Scientist: The target is a DUF503 domain-containing protein from Armatimonadota, possibly just one domain of it: MLIGALTVSYRLEGVETLKAKRQVVRGLLDSARNKFRIAAAEVEDLNLIGNVTLGFAAVSNDRRHLASLLQHLKEHLDSRMSYRITELREEVFEV

The starting binder is a nanobody: DVQLQASGGGSVQAGGSLRLSCVASQNISTILSMGWYRQVPGSQRERVALINSRGGYYAGSVEGRFTISRDNAKNSIYLQMNNLKPEDSAVYYCRALKNRPYWGQGTQVTVSS

Predicted complex (target, then binder):
């Protein structure tokens, strides 16, 4: 069984409250969950208003399918013009 | 690391056109996305345009006037800027996203009225 993990960090410019940050985070997580059958959560920088770190995970028995899913997920997240990705970390491992 | 060299900036009258070019140090088919940002003194960089495997994406302020394109054979992206306005004056930066963003040196665009 293969697990694909993706960590994405964002800089949030023009967001000045934790309430506004939570709405941005919820929108990003919901958009990804609705388009991709994946697990998603905010995993770091929870107390920083200007930064967001999201984690994603997917399972597959096919390495090519998993790689394609992770590629499309990254493209989807980067196409959100309002938010600037600062870092992507990707890992695929067998369990 | 990805090294990026941007060029094509200059001075033009309002209503004019410019074409920016950005050459990457490695095969751009291995890069998730590339794009153009701009910055005026005293402000943060703003995203202008992005290109990935699905096409081009634009800020609302430039939609319909600017076109981003890529040429994999030349390891290059381009920004065609038409109907330029004084508010488009900025330093323009090329950006490539792989595991993190990589930035080129800026090229100045100046639009006089």

With each chain numbered sequentially, not by an antibody scheme, how does the nanobody sit?

Colleague: Its CDR1 and CDR2 loops meet the target helix bearing K74, E75, D78 and S79, while CDR3 lies along the target strand at T86 and L88. Framework residues Q44 and R47 also reach the target. All structures and outcomes here are computed, not measured, and real binding may differ.

Scientist: The first mutant has L to F at position 32 and N to G at 52. L32 rests on target K74 and E75, and N52 grazes E75. Does it bind more tightly than the start?

Colleague: Yes, more tightly in the prediction, so it becomes the incumbent, our best design so far. F32 keeps both contacts and adds target L88, while G52 still grazes E75. The larger ring may bridge helix and strand, though this mutant cannot separate the edits.

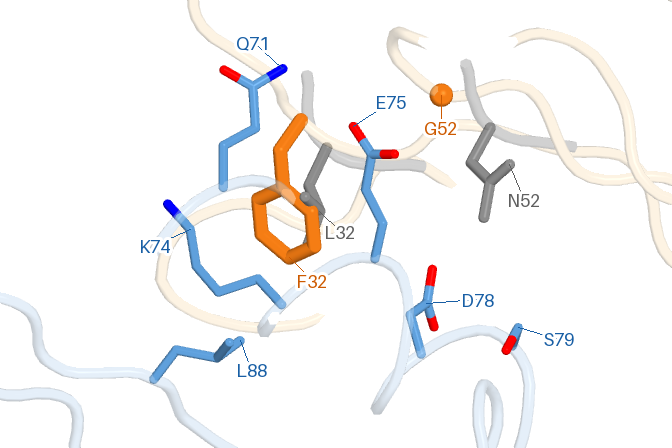
L to F at 32 and N to G at 52, with old side chains gray, new ones orange, and target residues including K74, E75 and L88 blue. These views use one predicted model apiece and draw its polar contacts as dashes; the description keeps to bonds found in a majority of the models.

Scientist: In CDR3, L97 contacts target D78, I85 and L88. Would you keep or drop L to I at position 97?

Colleague: Drop it; predicted binding suffers. Of those three, I97 holds only I85. Branching nearer the backbone probably keeps isoleucine from spanning the same patch.

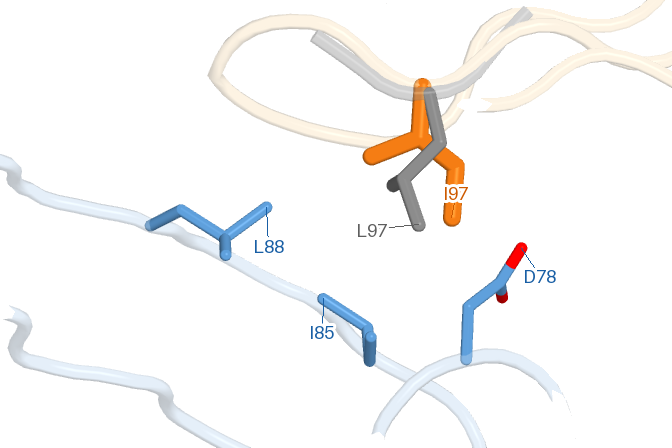
L to I at 97, beside target D78, I85 and L88.

Scientist: P101, also in CDR3, lies against target T86. What would you expect from P to E at position 101?

Colleague: Expect stronger binding, probably, and this becomes the incumbent. E101 still lies against T86, adding a backbone hydrogen bond to it and a salt bridge to target R84. Both plausibly help: proline has neither a charge nor a backbone NH to offer.

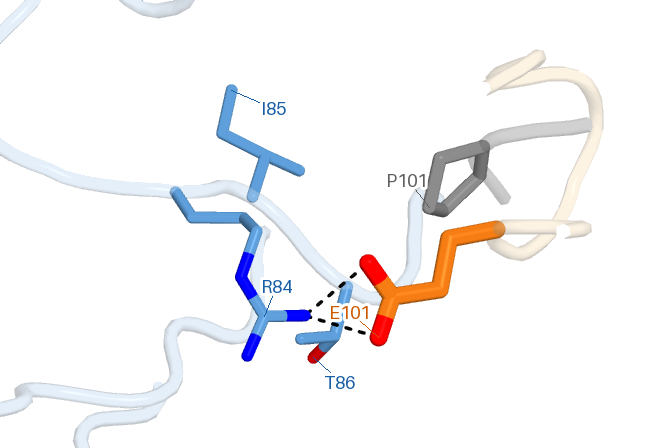
P to E at 101, beside target R84, I85 and T86.

Scientist: Given those links to target R84 and T86, classify binding after E to W at position 101: increased, decreased or unchanged?

Colleague: Sharply decreased, as predicted. The mutant cannot be placed reliably on the target, so its contacts are unknown. Lost charge pairing and added bulk are possible causes.

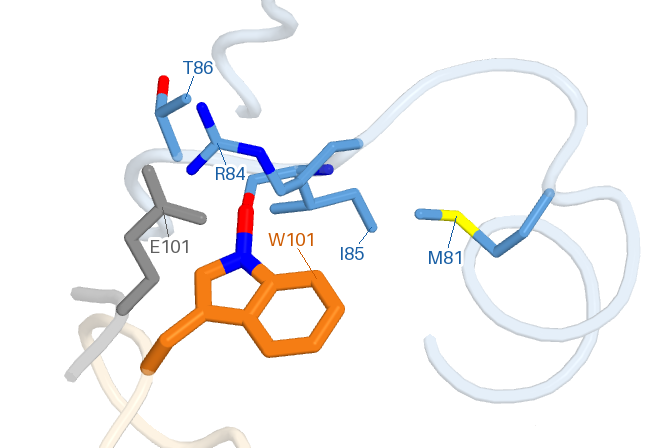
E to W at 101, with target M81, R84, I85 and T86.

Scientist: S53 in CDR2 hydrogen-bonds to target E75. With S to K at position 53, plus E to Q at the salt-bridging position 101, how would the binder fare?

Colleague: Likely far worse than the incumbent. K53 only brushes target Q71 and E75. Q101 keeps its hold on target T86 but trades the salt bridge with R84 for a hydrogen bond. Either edit could be responsible.

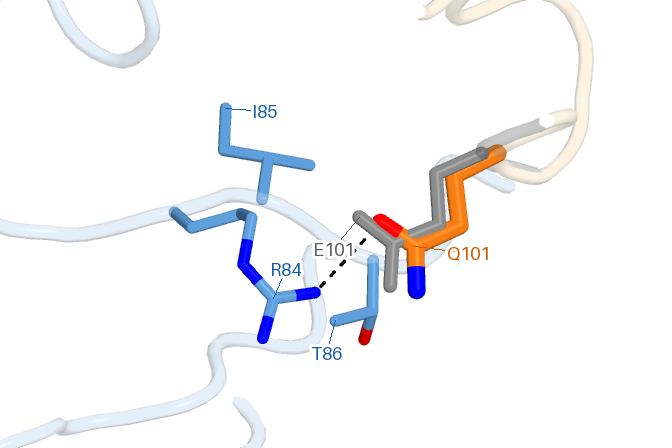
E to Q at 101, near target R84, I85 and T86.

Scientist: G52 has no consistent target contact. Does G to N at position 52, restoring the original residue, give tighter binding than the incumbent?

Colleague: Yes, predicted binding is tighter, and N52 is carried forward. Its amide now hydrogen-bonds to target D78, which likely explains the gain. It also suggests that F32 drove the first mutant's improvement.

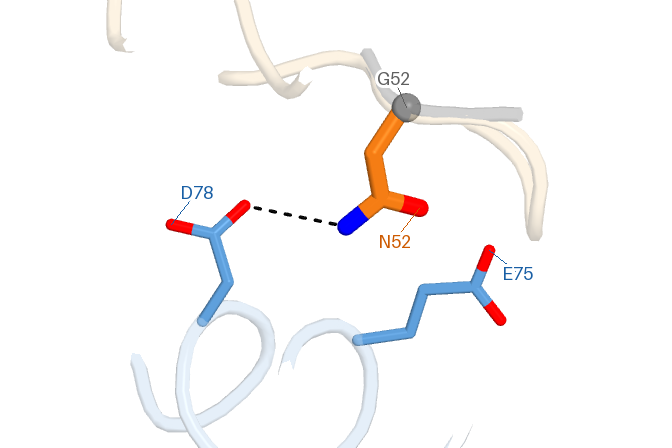
G to N at 52, near target E75 and D78.

Scientist: F32 now touches target K74, E75, D78 and L88, and E101 holds target R84 and T86. Keep or drop F to M at position 32 with E to D at 101?

Colleague: Drop it; modelled binding suffers badly. M32 loses target E75 and L88, and binder N52 loses its bond to D78. D101 retains the salt bridge and backbone bond. Poorer packing at 32 is a plausible cause, but the shorter acid may also cost something.

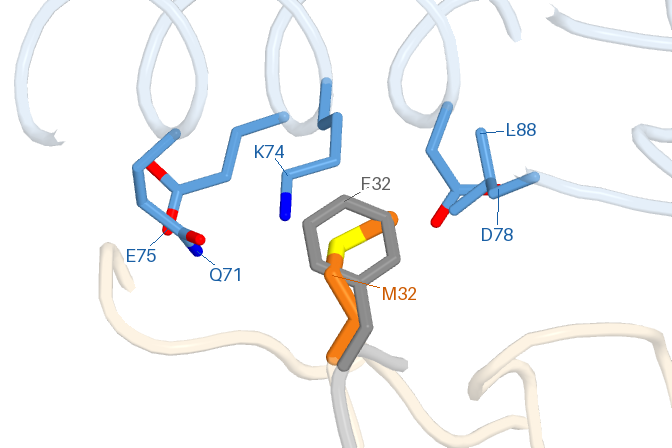
F to M at 32, near target K74, E75, D78 and L88.

Scientist: N52 and S53 hydrogen-bond to target D78 and E75, respectively. What would you expect from N to D at position 52 with S to A at 53?

Colleague: Expect weaker binding, likely. Both bonds disappear, D52 sits near the negative charge of target E75, and A53 makes only glancing contact. This acidic patch seems to prefer hydrogen-bond donors, though each edit's share is unclear.

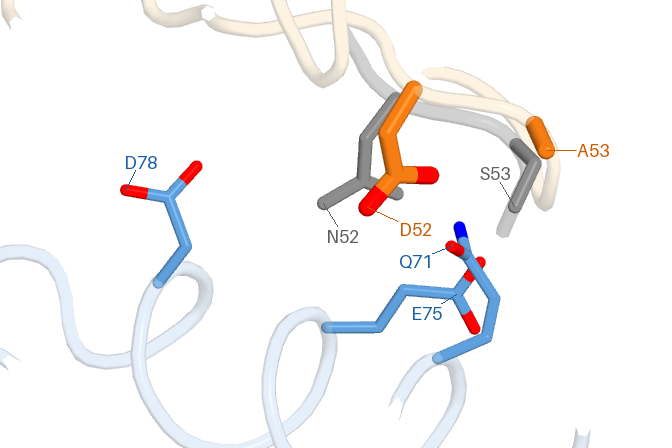
N to D at 52 and S to A at 53, near target Q71, E75 and D78.

Scientist: Y57 in CDR2 rests on target S79 and M81. How would you classify Y to F at position 57?

Colleague: Predicted binding is essentially unchanged, so the incumbent stays. F57 touches the same residues, suggesting that the hydroxyl adds little.

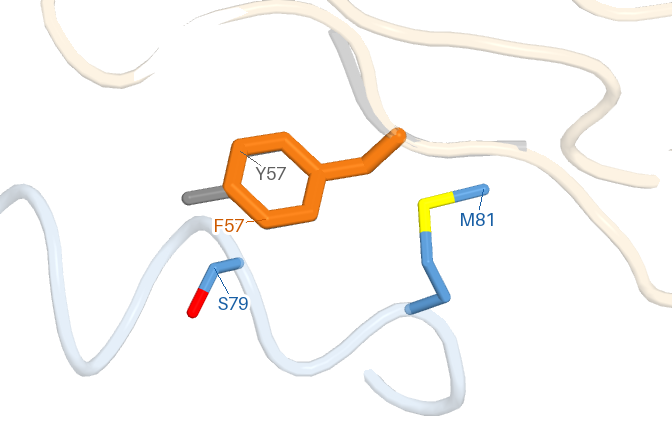
Y to F at 57, beside target S79 and M81.

Scientist: In CDR3, K98 skims target L88, and N99 makes a backbone hydrogen bond with it. How would K to L at position 98 with N to R at 99 fare?

Colleague: Likely on par with the incumbent, which stays. L98 still skims L88, and R99 preserves the backbone bond. R99 gains a salt bridge to target E87 but also lies against target R89, so attraction and repulsion may cancel.

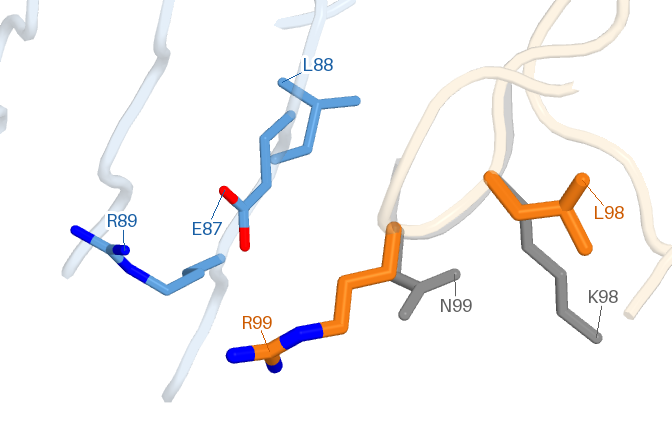
K to L at 98 and N to R at 99, beside target E87, L88 and R89.

Scientist: S33 in CDR1 hydrogen-bonds to target D78, as S53 does to target E75. Does S to F at position 33 with S to P at 53 bind more tightly?

Colleague: No, less tightly, by the prediction. F33 lies against target K74, E75 and D78, and P53 against E75, but both hydrogen bonds are gone. Binder F32 also loses target D78 and L88, perhaps crowded by the new ring.

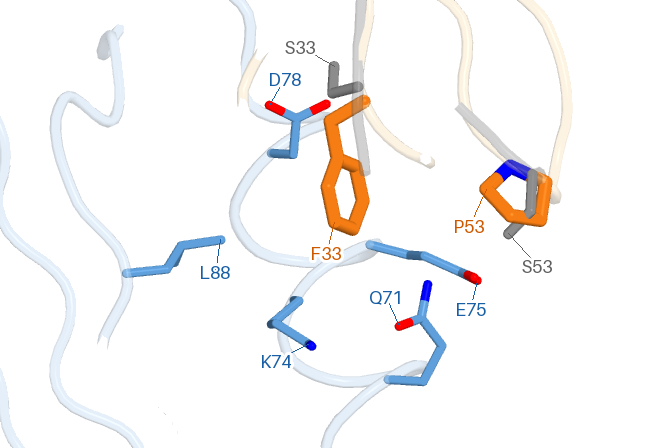
S to F at 33 and S to P at 53, near target K74, E75, D78 and L88.

Scientist: Starting again from S33 and its bond to target D78, would you keep or drop S to Y at position 33 alone?

Colleague: Drop it; predicted binding falls steeply. Y33 bonds to the backbone of target E75 and merely leans on D78, while binder F32 and L50 lose their packing against D78 and N52 its hydrogen bond. A large ring here apparently disrupts its neighbours.

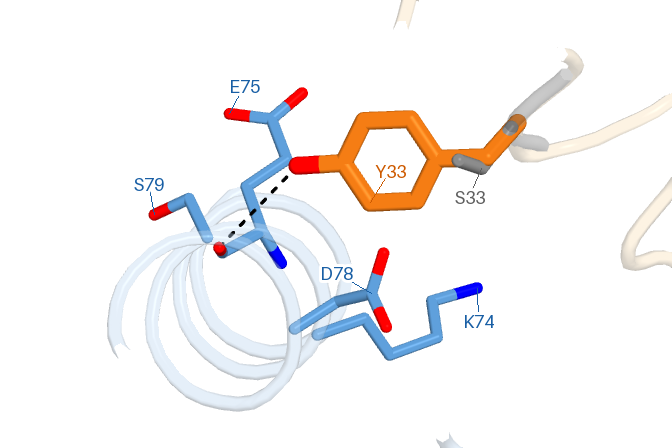
S to Y at 33, near target K74, E75, D78 and S79.

Scientist: What would you expect from E to L at position 101, replacing the partner of target R84 and T86?

Colleague: Expect much weaker binding. L101 touches target I85, T86 and E87, but the salt bridge and backbone bond vanish, as does binder N52's bond to target D78. Nonpolar contact seems a poor substitute here.

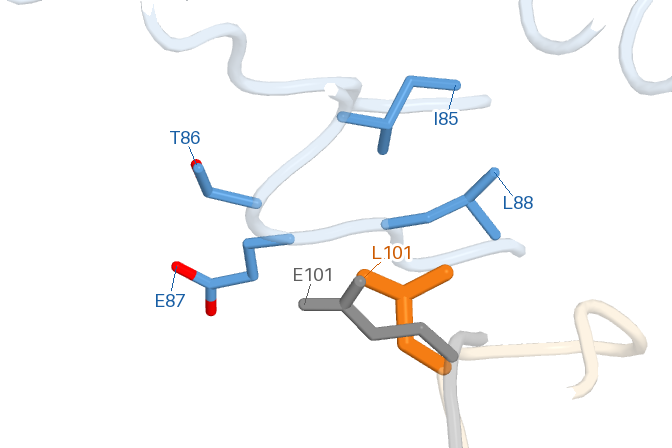
E to L at 101, with the old binder laid onto the new pose, near target I85, T86, E87 and L88.

Scientist: R54 in CDR2 touches target E75 and sits near the positively charged target K35. Classify R to D at position 54.

Colleague: About unchanged in predicted binding, so R54 stays. D54 still touches E75, but now shares its charge. One unfavorable pairing has probably replaced another.

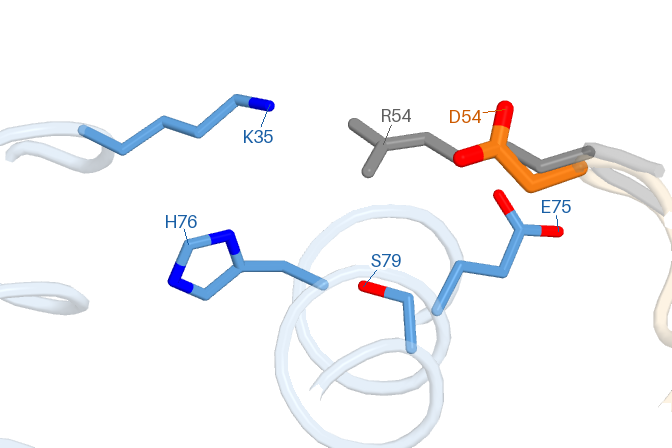
R to D at 54, with target K35, E75, H76 and S79.

Scientist: In CDR2, L50 contacts target D78 and M81, and Y57 contacts target S79 and M81. How would L to G at position 50 with Y to F at 57 fare?

Colleague: Likely better than the incumbent, and both edits are carried forward. G50 makes no lasting contact, while F57 adds target D78 to S79 and M81. Since F57 alone changes little, the gain appears to need G50, which may make room for the ring. Whether tyrosine would benefit equally is untested.

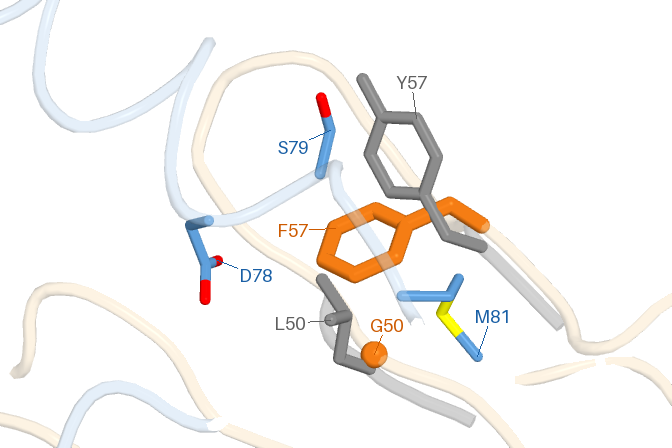
L to G at 50 and Y to F at 57, beside target D78, S79 and M81.

Scientist: In this incumbent, R54 still touches target E75 near K35. Does R to D at position 54 give tighter binding here?

Colleague: No, about as tight in the prediction, so the incumbent stays. Binder S53 gains a hydrogen bond to target Q71, but D54 again seems to swap repulsion from K35 for repulsion from E75.

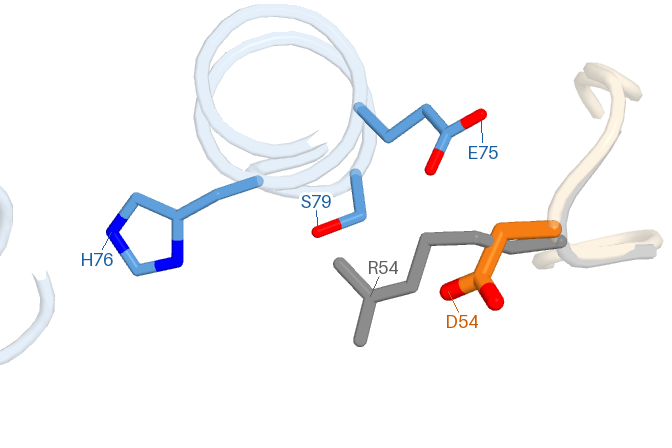
R to D at 54, with target E75, H76 and S79.

Scientist: Which design is best overall?

Colleague: The one with L to F at 32, L to G at 50, Y to F at 57 and P to E at 101: DVQLQASGGGSVQAGGSLRLSCVASQNISTIFSMGWYRQVPGSQRERVAGINSRGGFYAGSVEGRFTISRDNAKNSIYLQMNNLKPEDSAVYYCRALKNREYWGQGTQVTVSS

It is predicted to bind far better than the start, with a confidently modelled interface.

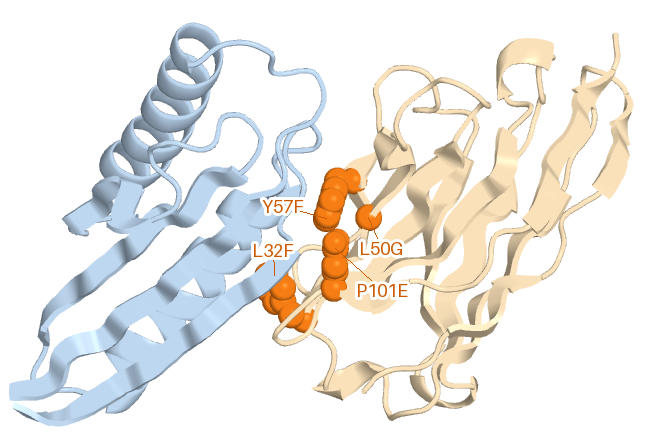
The final complex, with the target pale blue, the binder pale orange and side chains that differ from the start as orange spheres.

Scientist: So what does this target want from a binder?

Colleague: At the helix, the predictions favor small hydrogen-bond donors facing the acids: binder S33 and N52 for target D78, supported by framework R47, and binder S53 for target E75. They also favor phenylalanine at 32, reaching across to target L88, and at 57, paired with glycine at 50.

Along the strand, they favor leucine at 97 against target I85 and L88, and glutamate at 101, pairing with target R84 and the backbone of T86. Position 99 bonds through its backbone, and the edits tried at 54, 98 and 99 make little difference.

They argue against bulky rings at 33, isoleucine at 97, and proline, leucine or tryptophan at 101. Methionine at 32, an acid at 52, replacements for S53, and glutamine or aspartate at 101 also look unfavorable, though each appears only alongside another edit.